Nanobody substitutions at the interface with bacterial ribosomal protein uS8

Target sequence: MTDPISDMLTQIRNGLSAKKGELSLRHSILKENLARVLEHEGWIKKVEVTGEGIEKSLRLELSYTPTGIPSITGIKRVSKPGQRIYARVTEIPRMRLGVGATIISTSRGIMTDKQARREKIGGEVICQIW

Starting nanobody (VHH) sequence: EVQLVESGGGLVQAGGSLRLSCAASGFTSRIPMTDWYRQAPGKQRVVVASIVSADRTGYSNSVKGRFTISRDNAKNTVYLQMNSLKPEDTAVYYCAALRGGINSEDPTEYWGQGTQVTVSS

Folding the sequences together gives this model.
Amino acid sequence: MTDPISDMLTQIRNGLSAKKGELSLRHSILKENLARVLEHEGWIKKVEVTGEGIEKSLRLELSYTPTGIPSITGIKRVSKPGQRIYARVTEIPRMRLGVGATIISTSRGIMTDKQARREKIGGEVICQIW
Amino acid sequence: EVQLVESGGGLVQAGGSLRLSCAASGFTSRIPMTDWYRQAPGKQRVVVASIVSADRTGYSNSVKGRFTISRDNAKNTVYLQMNSLKPEDTAVYYCAALRGGINSEDPTEYWGQGTQVTVSS
């Protein structure tokens, strides 16, 4: 395992494809912070930290429409280990008229492109979600 | 295989309305991001409306307030309701879908063949 964020995004994609109600992942602060942004923006339903010590897990409740269609329809990883992609606030890519989200890791935490522009801060472009 | 077929174009007087449809097949369990683009004569193709989910829509400034994008999941069809049409709305309108993630590492963009909208003054 060489990229925990890509692993998390892959698990989310696979869980949605298999129509799972929830996922359990190994906890990390980075994963939790990303998951909290997804929860706040409505891309996933709920984030819970469960367990204790080294057995800590991150539980994600996946989100679907009433007819069973996933709330997330696509994900693209942008910045990767070995090829980091950074953007000034004015360079942050906007996802098609703003309907998707670009996720940025900044000195003030992980946030969406909308929040980063509001705070006038750039950072590392993690992924795009739609 | 993904296919997008646009319909509903035609000739309309300024101030009139049209409803465009984009019938999609091949999207069995996921609703992709779907866009309407337009290409006016001699100009480049530009996005005018986008929809990702039931409550995530966006519009260009040139059409905001006049155009409404919507989706009927039962019919797997995306609509563009165009009101208060102006001659500058004359263009070929294209439906495009951005399918991402589950079966490939990169998003794939699919396009329809376009439908002509002509707004006379």

The target was uS8, an RNA-binding protein of the bacterial small ribosomal subunit. The starting site centred on target W130 and a target loop bearing M95, R96, L97 and V99. Binder M33, V47, S50, V52, L98 and P107 packed against this patch, while binder D35 and E109 formed salt bridges with target R96.

All structures here were predicted, and the binding outcomes were computed from them rather than measured. Each mutant was compared with the working design, the best sequence up to that point. Residues are numbered sequentially along each chain, with no antibody scheme applied.

Mutant 1. L98->E replaced a CDR3 leucine that lay against target W130 and hydrogen-bonded to it through the binder backbone. The variant was predicted to bind less avidly than the working design and was dropped. It gave no reliable pose, but a carboxylate was probably a poor substitute for a nonpolar side chain beside the indole ring.

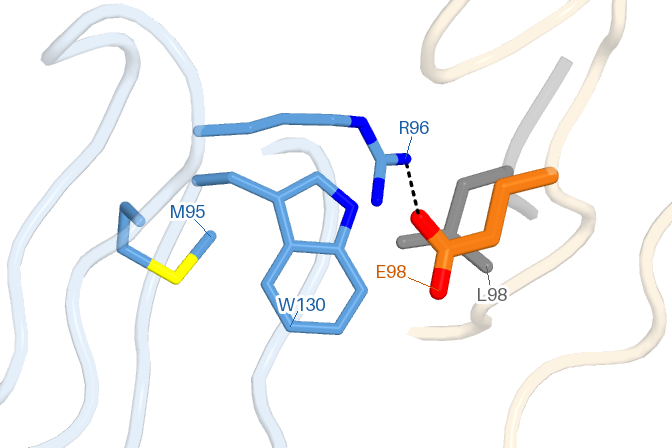
L98->E, with the old side chain in gray, the new one in orange and target M95, R96 and W130 in blue. Dashes in these pictures mark polar contacts in a single prediction; the text follows the consensus of the predictions, so the two can differ.

Mutant 2. I102->T put a smaller, polar residue in CDR3, where isoleucine grazed target R13 and S17. The change left predicted affinity about the same and was not kept. Threonine still grazed target R13, and in this pose there was apparently little packing to lose.

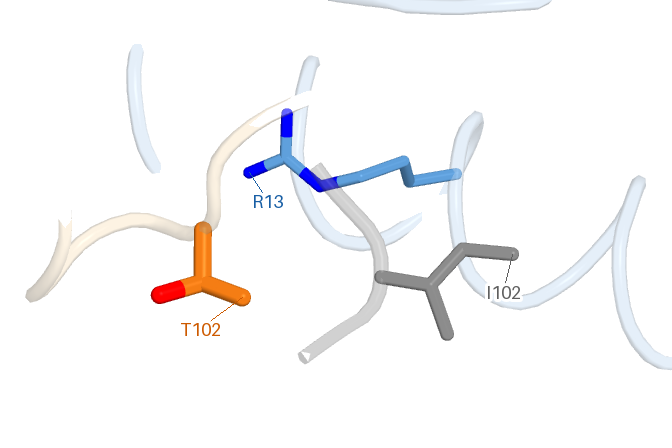
I102->T beside target R13, with the old binder laid onto the new pose.

Mutant 3. T57->F enlarged a CDR2 residue in light contact with target V99. So edited, the binder was expected to bind about as strongly, and T57 stayed. The ring made no more of that contact than threonine had. Elsewhere, binder I102 packed against target R13 while binder G101 lost its backbone hydrogen bond to it, possibly an even trade.

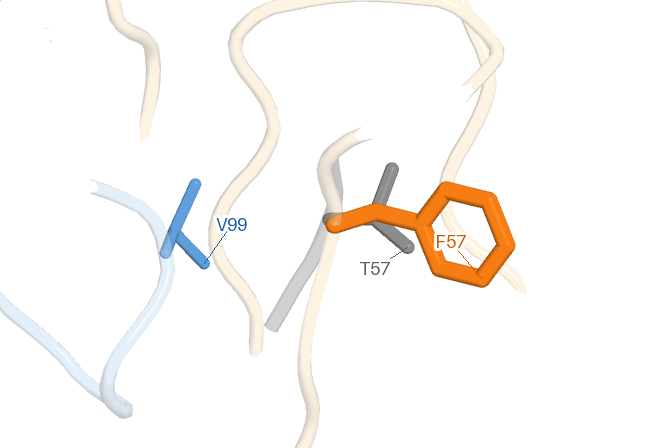
T57->F beside target V99.

Mutant 4. R56->E reversed the charge of a CDR2 residue that hydrogen-bonded to the backbone of target E41 and rested on target W43. The substitution was a large setback for predicted binding and was discarded. No dependable pose emerged. Glutamate is shorter than arginine and cannot donate a hydrogen bond to a backbone carbonyl, and it may also have been repelled by target E41.

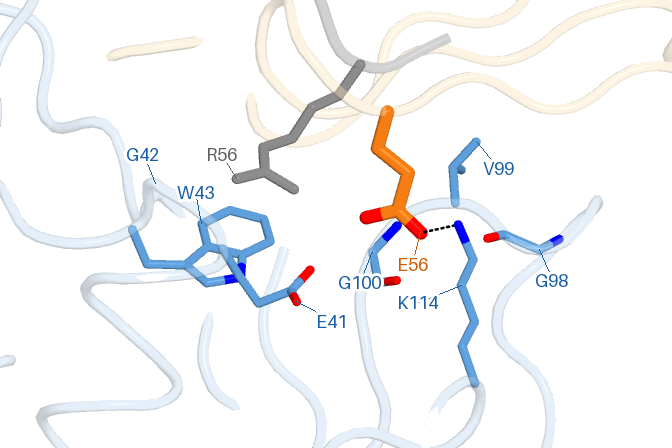
R56->E among target E41, G42, W43, G98, V99, G100 and K114.

Mutant 5. Y59->V removed a CDR2 aromatic ring that brushed target L97. The sequence was modelled as binding with much the same tightness, and Y59 was retained. Valine brushed the same leucine, suggesting that the ring had contributed little.

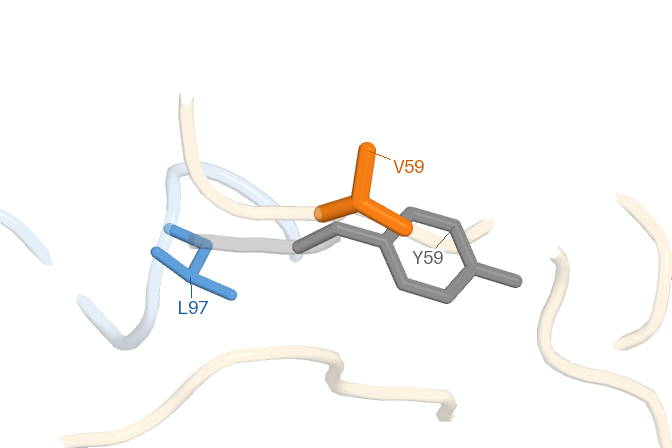
Y59->V beside target L97.

Mutant 6. V52->T exchanged a methyl group for a hydroxyl in CDR2, where valine packed against target V99 and W130. The variant was predicted to bind far more avidly and became the working design. Threonine kept only the packing on target V99. Binder R56 moved its hydrogen bond from the backbone of target E41 to that of target S71, and binder G101 gained a backbone-to-backbone bond with target I75. A polar group of similar size may have let the neighbouring loops settle better, although the contacts did not explain so large a gain.

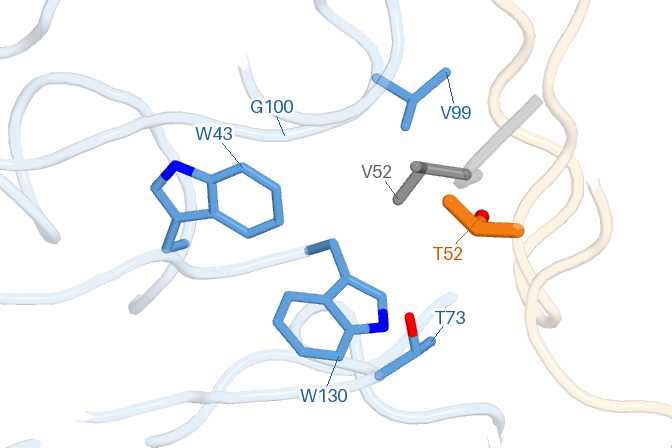
V52->T among target W43, T73, V99, G100 and W130.

Mutant 7. R99->Y replaced a CDR3 arginine that had no lasting contact with the target. The change increased predicted affinity and was carried forward alongside T52. Tyrosine made no lasting contact either, so the contacts offered no explanation. An indirect effect on the shape or charge of the loop was possible.

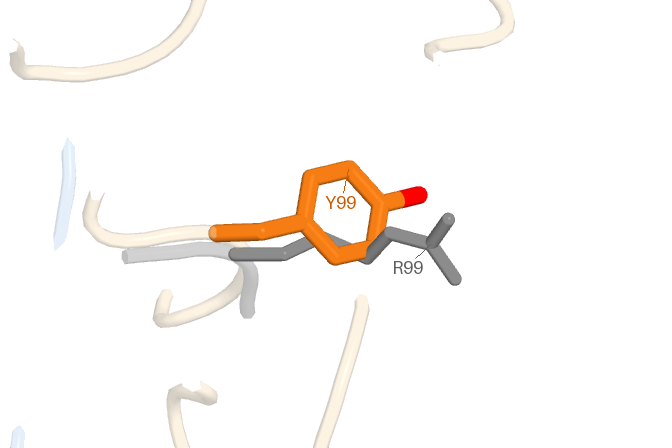
R99->Y, with no target residue close enough to be drawn.

Mutant 8. D55->G removed an acidic CDR2 side chain that did not consistently reach the target. With this substitution the binder was expected to bind about as strongly, and D55 stayed. Glycine also made no steady contact. Binder P32 and A54 gained packing on target T73 and S71 respectively, and the backbone of binder I102 bonded to target R13. These gains may have been offset by the loss of hydrogen bonds from binder R56 to target S71 and V99, and from binder G101 to target I75.

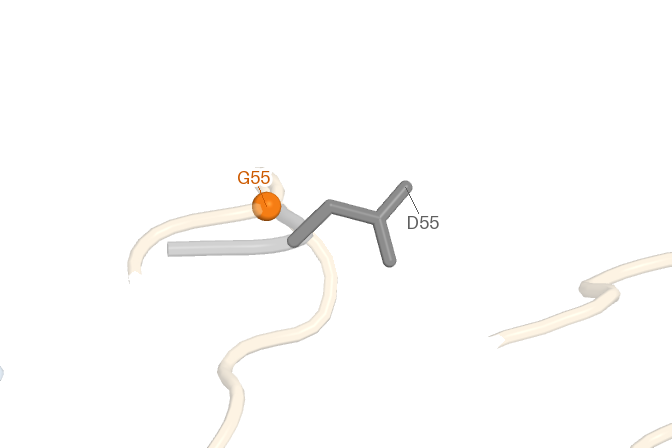
D55->G, with no target residue near enough to be shown.

Mutant 9. G58->R added a long side chain in CDR2, where glycine only skimmed target L97 and V99. The substitution was roughly neutral for predicted binding and was not adopted. Arginine packed along target L97, G98 and V99, but binder R56 lost its hydrogen bond to the backbone of target V99. That loss, or the cost of ordering a flexible side chain, may have cancelled the extra packing.

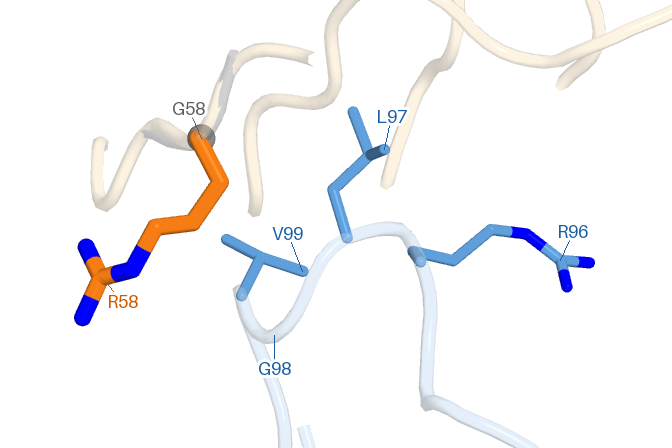
G58->R beside target R96, L97, G98 and V99.

Mutant 10. R30->G removed a CDR1 side chain that lay against target I69. The sequence was modelled as binding more tightly, and G30 joined T52 and Y99 in the working design. Glycine scarcely reached target I69, and the pose shifted. Binder P32 now packed against target T73, the backbone of binder M33 hydrogen-bonded to that threonine, and binder S53 bonded to the backbone of target P70. The bonds from binder R56 to target S71 and V99 and from binder G101 to target I75 were lost. Less bulk or a freer backbone probably let CDR1 seat more closely.

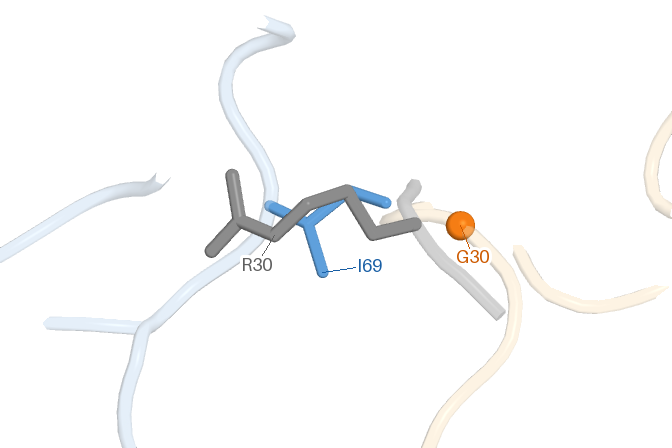
R30->G beside target I69, with the old binder laid onto the new pose.

Mutant 11. S29->E introduced a longer, acidic residue in CDR1, where serine lightly touched target K19, I69 and P70. The variant was predicted to bind far less avidly than the working design and was dropped. Glutamate found no steady partner, not even target K19. Binder N73 lost its hydrogen bond to target T67 and binder N103 its packing on target T10, although the salt bridge from binder E109 to target R96 reappeared. This edge of the interface may have had little tolerance for added size or charge.

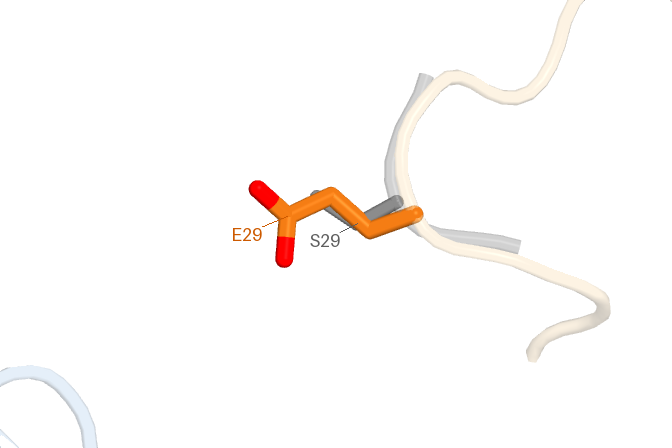
S29->E, with the old binder laid onto the new pose and no target residue close enough to be drawn.

Mutant 12. I102->L moved the branch point of a CDR3 side chain that by now packed against target L9, T10 and R13. The change sharply decreased predicted affinity and was rejected. Leucine packed only on target R13. Binder M33 and Y99 lost their contacts with target T73, and binder N103 its hydrogen bond to target T10. New links from binder R56 to the backbone of target G42 and from binder E109 to target R96 did not compensate. Shape probably mattered once this position sat against the target helix, whereas threonine had been tolerated when it hardly touched.

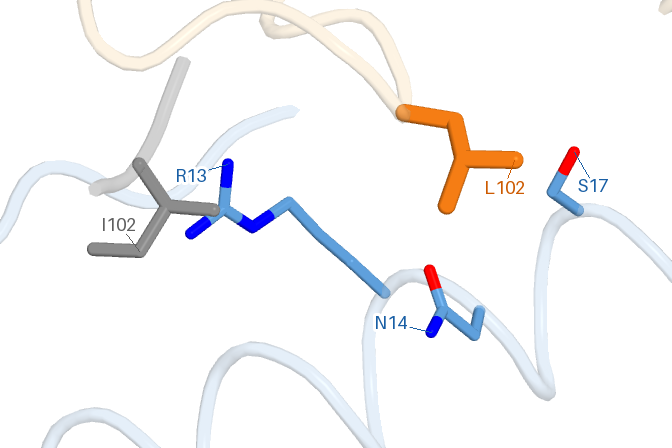
I102->L near target R13, N14 and S17, with the old binder laid onto the new pose.

Mutant 13. P32->A replaced the CDR1 proline that rested on target T73. So edited, the binder was expected to bind much less strongly, and P32 stayed. Alanine only grazed target T73 and W130, and the pose shifted. Binder I102 gained contacts with target L16, T73 and I75, but binder M33, S53 and R56 lost their hydrogen bonds to target T73, P70 and E41 respectively. The proline ring likely supplied both packing and the rigidity that positioned the adjacent backbone.

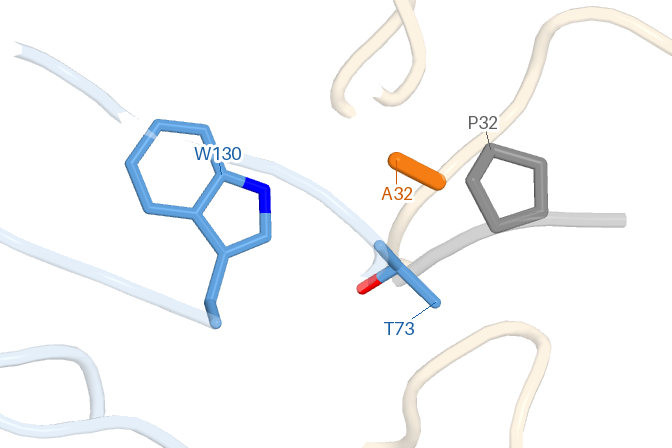
P32->A beside target T73 and W130.

Mutant 14. S53->N put an amide in place of a CDR2 hydroxyl, where serine packed against target I69 and hydrogen-bonded to the backbone of target P70. The substitution was a severe setback for predicted binding and was not kept. Asparagine packed on target I69 and T73 without making that bond. Binder P32 and M33 lost their hold on target T73 and binder N73 its bond to target T67, while binder E109 again paired with target R96. The larger side chain may have crowded CDR1 away from target T73.

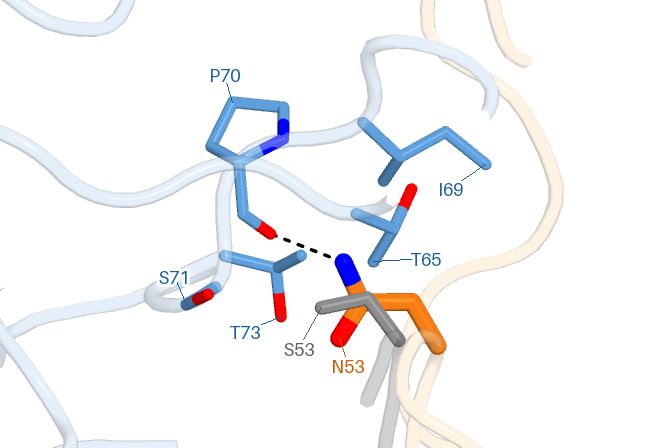
S53->N among target T65, I69, P70, S71 and T73.

Mutant 15. Y99->D exchanged the CDR3 tyrosine, which in the current pose lay against target T73, for a short acidic residue. The sequence was modelled as binding more loosely, and Y99 was retained. Aspartate made no lasting contact, and the pose shifted. Binder R56 bonded to the backbones of target S71, V99 and W130, but binder P32 and M33 lost their contacts with target T73 and binder S53 its bond to target P70. Since tyrosine outranked both arginine and aspartate, an uncharged ring may have supported this loop better than either charge.

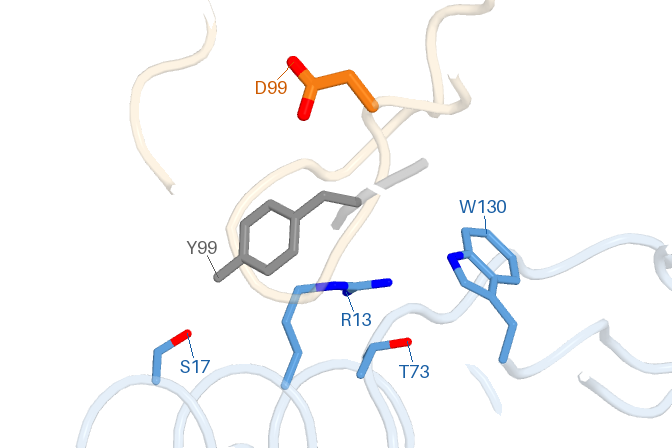
Y99->D with target R13, S17, T73 and W130.

The best design overall carried R30->G, V52->T and R99->Y. It was predicted to bind far better than the starting nanobody, and its interface was modelled with confidence.

Final sequence: EVQLVESGGGLVQAGGSLRLSCAASGFTSGIPMTDWYRQAPGKQRVVVASITSADRTGYSNSVKGRFTISRDNAKNTVYLQMNSLKPEDTAVYYCAALYGGINSEDPTEYWGQGTQVTVSS

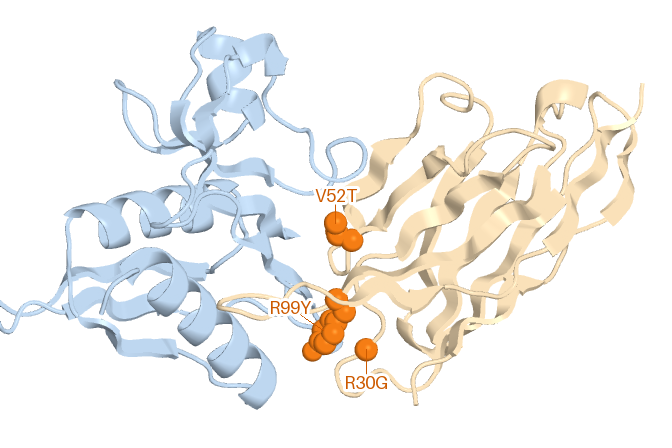
The whole final complex, with the target in pale blue, the binder in pale orange and the side chains that differ from the start as orange spheres.

The predictions favored a largely nonpolar cover for target W130, supplied by binder M33, L98 and P107. Beside it, binder V47 met target L97, the small hydroxyl-bearing S50 and T52 met target V99, and acidic D35 paired with target R96. Binder position 56 was best served by arginine, a long hydrogen-bond donor that rested on target W43 and reached the backbone of target E41.

Around target I69, P70 and T73, the predictions favored small residues at binder positions 29, 30 and 53, proline at 32 and tyrosine at 99. In that arrangement the backbone of binder M33 bonded to target T73, that of binder G100 to target T73 and I75, and framework N73 to target T67. On the target helix bearing L9, T10 and R13, isoleucine was preferred to leucine at binder position 102, with binder N103 bonding to target T10.

The predictions disfavored acidic residues at binder positions 29, 56, 98 and 99, the bulkier asparagine at 53 and loss of the proline at 32. The substitutions tried at 55, 57, 58 and 59 made little difference. An added contact was not enough by itself, since the salt bridge from binder E109 to target R96 returned in mutants predicted to bind far worse.